# Shaping a minibinder along the strands of a galectin

The target is a mammalian galectin, a member of a family of sugar-binding proteins, and the starting design is a 63-residue minibinder.

Target sequence: MACGLVASNLNLKPGECLRVRGEVAPEAKSFVLNLGKDSNNLCLHFNPRFSAHGDTNTIVCNSKDGGAWGTEHREPAFPFQPGSVVEVCISFDKTDLTITLPDGHQFKFPNRLNLEAINYLAADGDFKIKCMAFE

Starting binder: MIKIKYKGNEVYIKYSDGSYHFFFKNFSKIKDVKEVKSEDKDFVKFEIILEDGSKTYIEIKIN

In silico complex, binder last:
Amino acid sequence: MACGLVASNLNLKPGECLRVRGEVAPEAKSFVLNLGKDSNNLCLHFNPRFSAHGDTNTIVCNSKDGGAWGTEHREPAFPFQPGSVVEVCISFDKTDLTITLPDGHQFKFPNRLNLEAINYLAADGDFKIKCMAFE
Amino acid sequence: MIKIKYKGNEVYIKYSDGSYHFFFKNFSKIKDVKEVKSEDKDFVKFEIILEDGSKTYIEIKIN
């Protein structure tokens, strides 16, 4: 089941953490969390792929700068299961975003846009947001 | 129908299927939440007004 949510004017600052909890659909193919300035300027495109675009159980991350995609990053950990409720935590500084996955695995993705605040979050795909917290 | 309410720095969104969402915000207390016009007819839009005068927006797809 696909779900769409956009939060804007968030003013998430470095050192603050965005915690997103949501339900992964039972037949999920993929979902997306986009974070940044707006839809054309994303410091993080976070795309867990269960079965999509020729990928199986792969997290794909990218950035978007002025509408142009950057170089994809593929993270080997995949602690997501269809039909479960999962929680992802995201924070950032000038150098990196830090993503904390379910089960506690953590990885970094470079902050390519040098944004000083995250104002935009869009969630899409086979993921229904149940909770968001700004800490 | 999507309903929204708030308490302190938390926003609660109830979907028409009876499911709940809650949303914490760790800056200021919420002064008010109101539905505003969305530029996309497939979305309902809410304006969350904080006691420091700043505003955050949430848009939710309704199909």

The binder pairs backbone to backbone with the target in two places. Its strand 3 runs beside target residues K128 to E135, where binder H21, F22, F23 and F24 add side-chain packing. Its strand 6 follows target residues G4 to L10.

The structures here are computed, so every effect on binding is a prediction rather than a measurement. Each variant is made from, and compared with, the running best.

## Strand 3 and its flanking loops

What does F22D do? Binder F22 lies against target C131 and forms backbone hydrogen bonds with K130 and M132.

Prediction: Computed binding goes down sharply, and no reliable pose emerges. Burying a charge where the ring sat is probably costly.

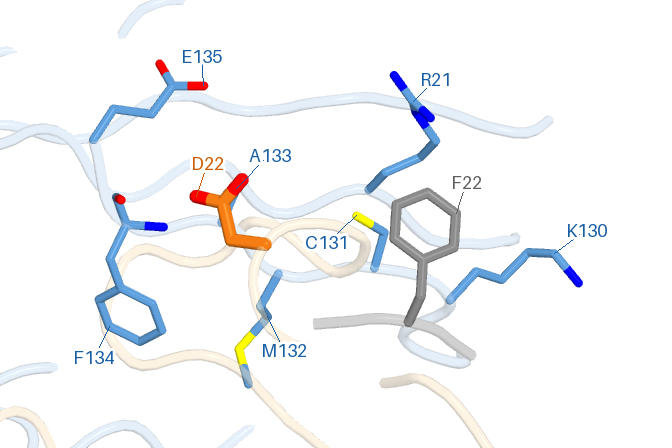
F22D near target K130, C131 and M132, with the old side chain gray, the new one orange and target residues blue. Dashes in these pictures mark polar contacts in a single prediction; some don't hold up in repeat predictions, and the text doesn't count them.

How does D17E fare? In the loop before strand 3, binder D17 forms a salt bridge with target K128.

Prediction: Computed binding goes far down. E17 finds no lasting partner, and the binder shifts so that its K3 pairs with target K130 and M132. The charge is unchanged, so side-chain length or loop shape may matter.

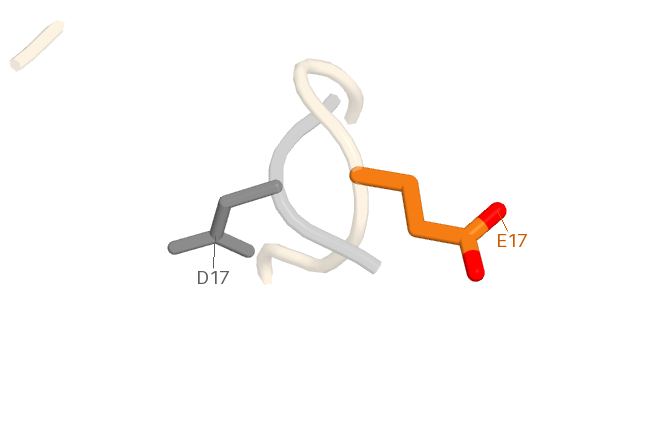
D17E, with no target residue near enough to draw.

## Strand 6 and the loop after strand 3

What about N26Q/I58E? Binder N26 shares a backbone hydrogen bond with target F134 and rests against F134 and E135. Binder I58 grazes target L5, V6 and A7.

Prediction: Computed binding goes down steeply, leaving the binder's placement uncertain. A charge may suit those nonpolar target residues poorly, but either edit could be responsible.

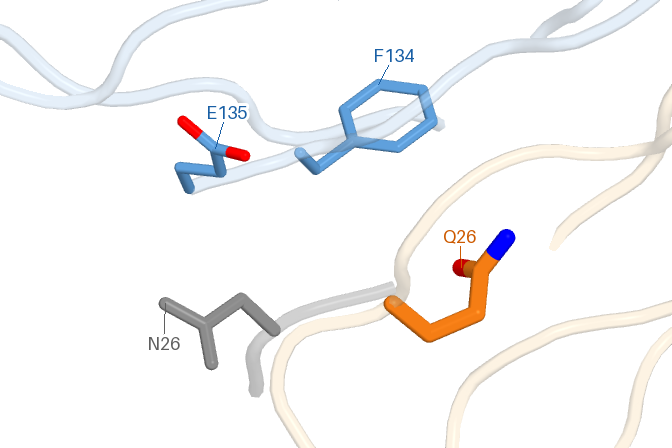
N26Q beside target F134 and E135.

What follows from E59L? Binder E59 pairs through its backbone with target V6.

Prediction: Computed binding goes down heavily, with no dependable pose. Leucine can form the same backbone bond, so the contacts don't explain this.

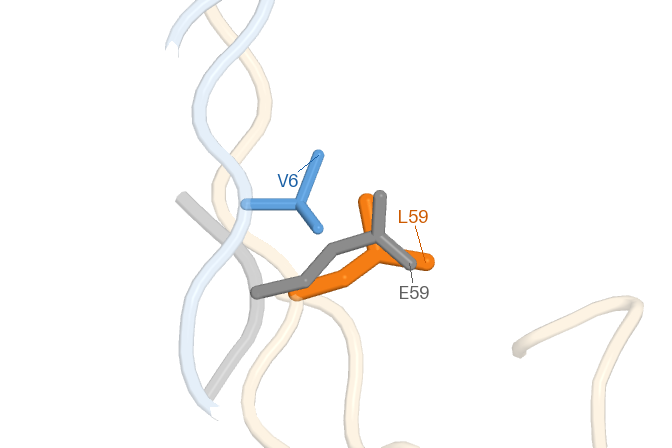
E59L beside target V6.

What does F27H change? Binder F27 only brushes target L10 and F134.

Prediction: Computed binding holds about level, and the edit is not kept. H27 brushes the same residues, which suggests that neither ring contributes much in this design.

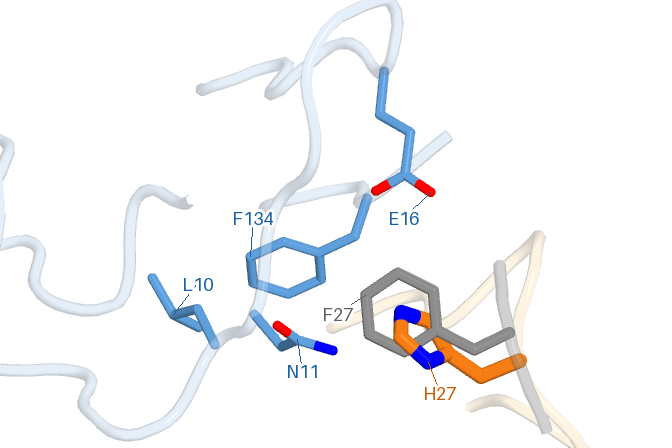
F27H with target L10, N11, E16 and F134.

How does D17K/N26H play out? It replaces the binder's salt-bridge partner for target K128 and its loop contact with target F134 and E135.

Prediction: Computed binding goes a long way down, and the binder cannot be placed with confidence. Repulsion between binder K17 and target K128 is plausible, though N26H may contribute.

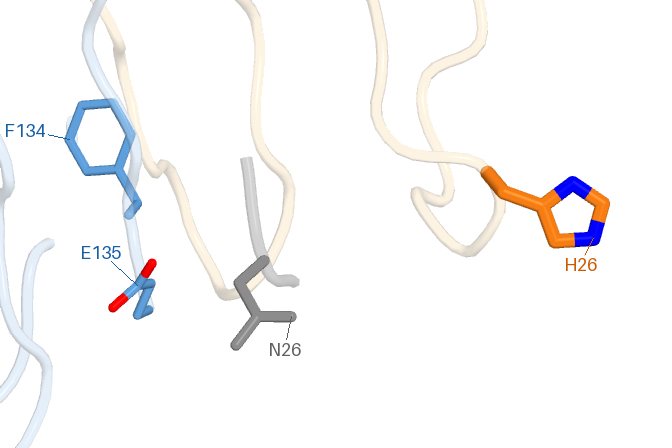
N26H beside target F134 and E135.

## Side chains along the paired strands

What happens with F22I? Binder F22 covers target C131 while its backbone pairs with K130 and M132.

Prediction: Computed binding is about unchanged. I22 only skims target K130 and M132, and binder N26 loses its backbone bond to target F134. Alongside F22D, this suggests that being nonpolar matters more here than having a ring.

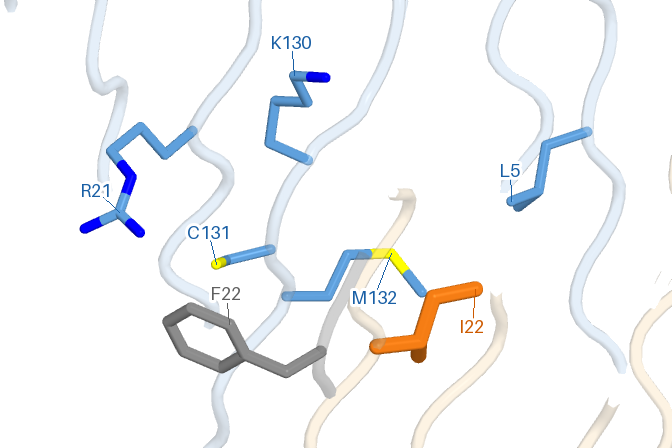
F22I near target K130, C131 and M132.

And I58M? Binder I58 has only glancing contact with target L5, V6 and A7.

Prediction: Computed binding stays roughly where it was. M58 settles against target A7, but binder I60 leaves target L5 and binder N26 loses its backbone bond, so gains and losses may cancel.

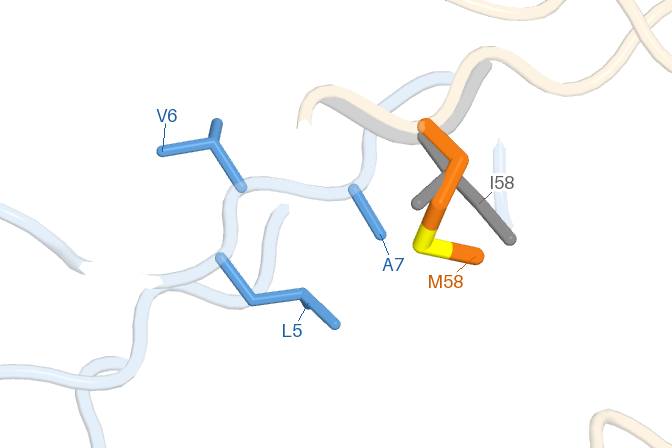
I58M with target L5, V6 and A7.

Where does F23W lead? Binder F23 sits against target M132 and F134.

Prediction: There is little change in computed binding, and the starting design remains the running best. W23 forms backbone bonds with both residues and touches target A133. The site apparently accommodates a larger ring without rewarding it.

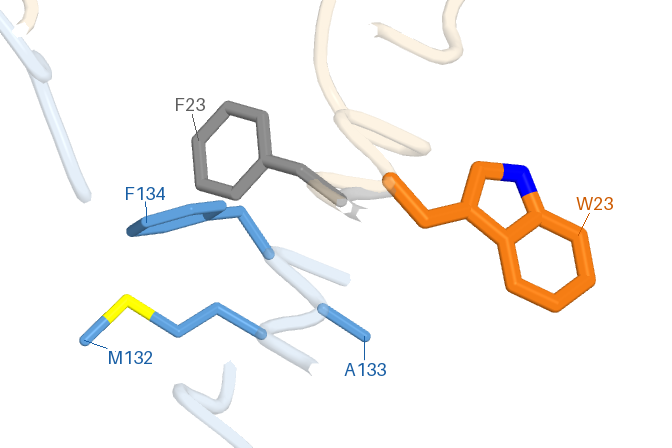
F23W with target M132, A133 and F134.

What comes of K25F? Binder K25, at the end of strand 3, scarcely reaches target L10 and F134.

Prediction: Computed binding goes up, making this variant the running best. F25 packs against target F134, while binder Y20 gains contact with target K130 and binder F27 with target E16 and E135. An aromatic ring probably covers F134 better than a flexible, charged lysine does.

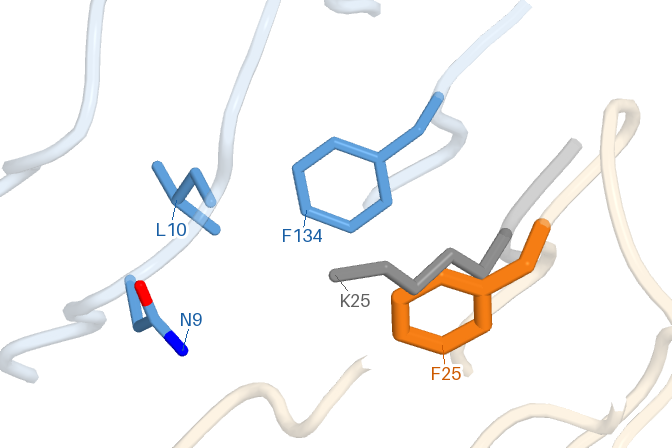
K25F with target N9, L10 and F134.

## Around target I129 to F134

What is the effect of S19D? In the running best, binder S19 lightly touches target K130.

Prediction: Computed binding goes down. D19 merely grazes target I129 and K130, forming no salt bridge, and binder H21 loses its hydrogen bond to the I129 backbone. An unpaired charge may disturb the local fit.

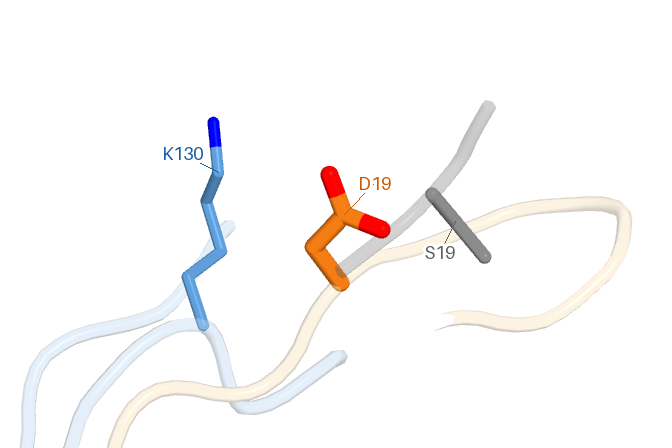
S19D beside target K130.

How about F23S/F25K? Binder F23 rests on target M132, and binder F25 on target F134.

Prediction: Computed binding goes down by a wide margin. Neither new residue keeps a stable contact, and the pose moves. Losing both nonpolar side chains is the likely cause, with the share due to F23S unknown.

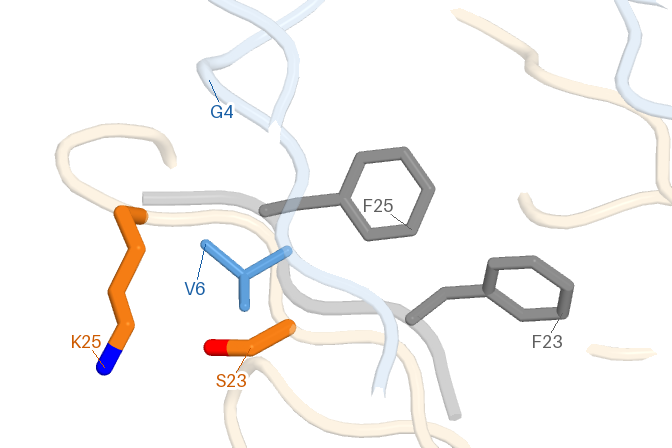
F23S/F25K with target G4 and V6.

What does S19W/T56L bring? Binder S19 brushes target K130, while binder T56, on strand 6, hydrogen-bonds to the backbone of target N9.

Prediction: With this pair, computed binding goes down. W19 still hardly meets K130, and L56 touches N9 without the hydrogen bond. Either the unused bulk or the missing hydroxyl could account for it.

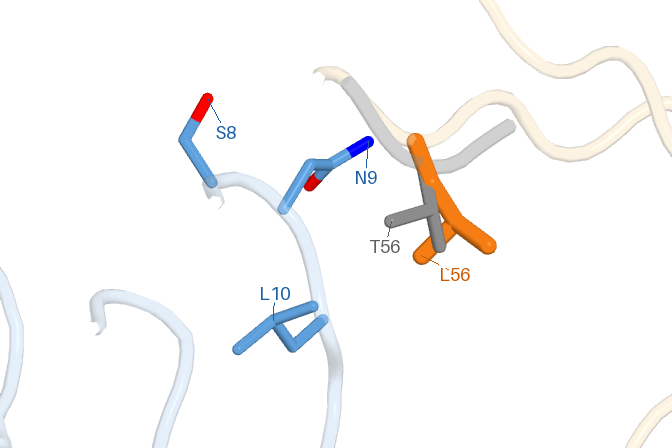
T56L with target S8, N9 and L10.

How does H21L/F23I turn out? Binder H21 hydrogen-bonds to the backbone of target I129 and leans on K130. Binder F23 contacts target M132.

Prediction: Computed binding goes up, and both edits join K25F in the running best. L21 lies across target I129, K130 and C131, and I23 reaches M132 and F134. Binder Y15 now bonds to the I129 backbone and touches target K128, and binder D17 regains its salt bridge. The aliphatic side chains may fit more closely, though neither edit can be credited alone.

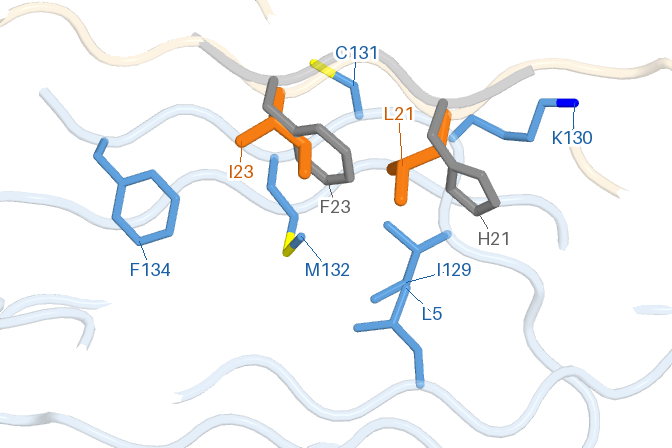
H21L/F23I with target I129, K130, C131, M132 and F134.

What results from L21E/F24V? Binder L21 spans target I129 to C131. Binder F24 packs against target C131 and A133 and pairs through its backbone with M132 and F134.

Prediction: Computed binding goes down sharply. E21 touches only K130, and V24 keeps its backbone bonds and A133 but loses C131. Binder Y15 also loses its contacts. Weaker nonpolar packing around C131, from either edit or both, is a likely reason.

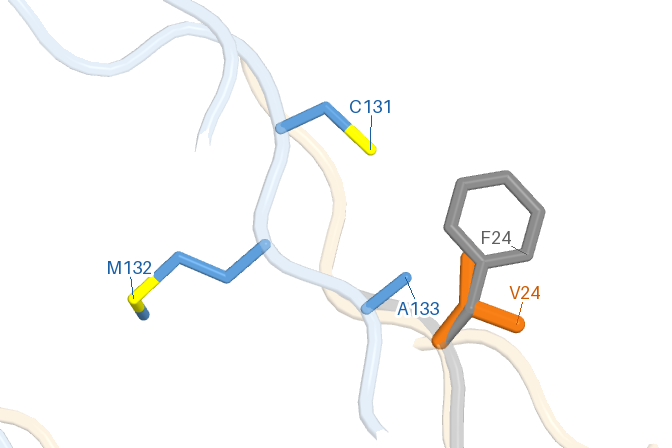
F24V with target C131, M132 and A133.

## Strand 3 and the target's N-terminus

What does I23M/F43Y do? Binder I23 lies against target M132 and F134, and binder F43, on strand 5, just reaches target G4.

Prediction: Computed binding remains much the same, so the running best stands. M23 keeps both contacts, and Y43 touches target M1 and C3 and hydrogen-bonds to their backbones. Binder I58 loses target A7, which may offset those gains, and bonds to a possibly mobile chain end may be worth little.

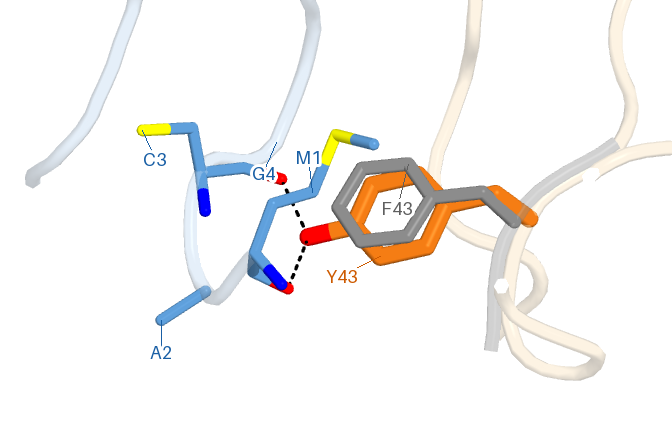
F43Y with target M1, A2, C3 and G4.

## The whole interface

The best design overall carries H21L/F23I/K25F. Its computed binding is far above that of the start, and its interface is predicted with confidence.

Final binder: MIKIKYKGNEVYIKYSDGSYLFIFFNFSKIKDVKEVKSEDKDFVKFEIILEDGSKTYIEIKIN

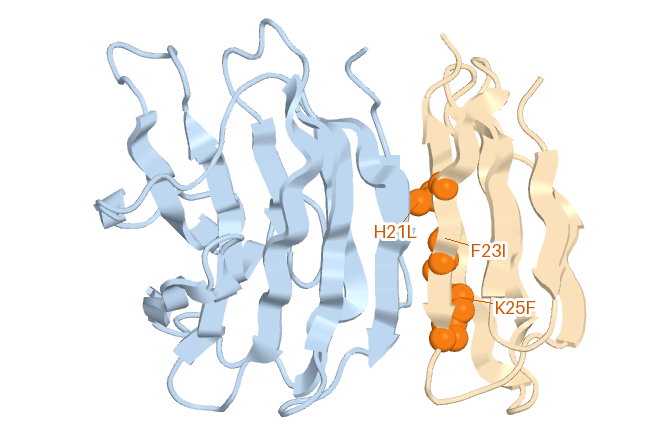
The final complex, with the target pale blue, the binder pale orange and the H21L/F23I/K25F side chains as orange spheres.

The predictions favor a binder that pairs its backbone with both target segments: positions 22, 24 and 26 with target K130, M132 and F134, and positions 57, 59 and 61 with target S8, V6 and G4.

They also favor a nonpolar run along binder strand 3, with leucine at 21 and isoleucine at 23 together, phenylalanine or isoleucine at 22, and phenylalanine at 24 and 25 to cover target C131, A133 and F134. Polar contacts flank this packing: binder Y15 bonds to the backbone of target I129, binder D17 and S19 engage target K128, and binder T56 bonds to the backbone of target N9.

The predictions disfavor aspartate at binder positions 19 and 22, glutamate at 17 and leucine at 59. Less certainly, because the evidence comes from paired edits, they argue against a charge at 21 or 58, lysine at 17 and serine at 23.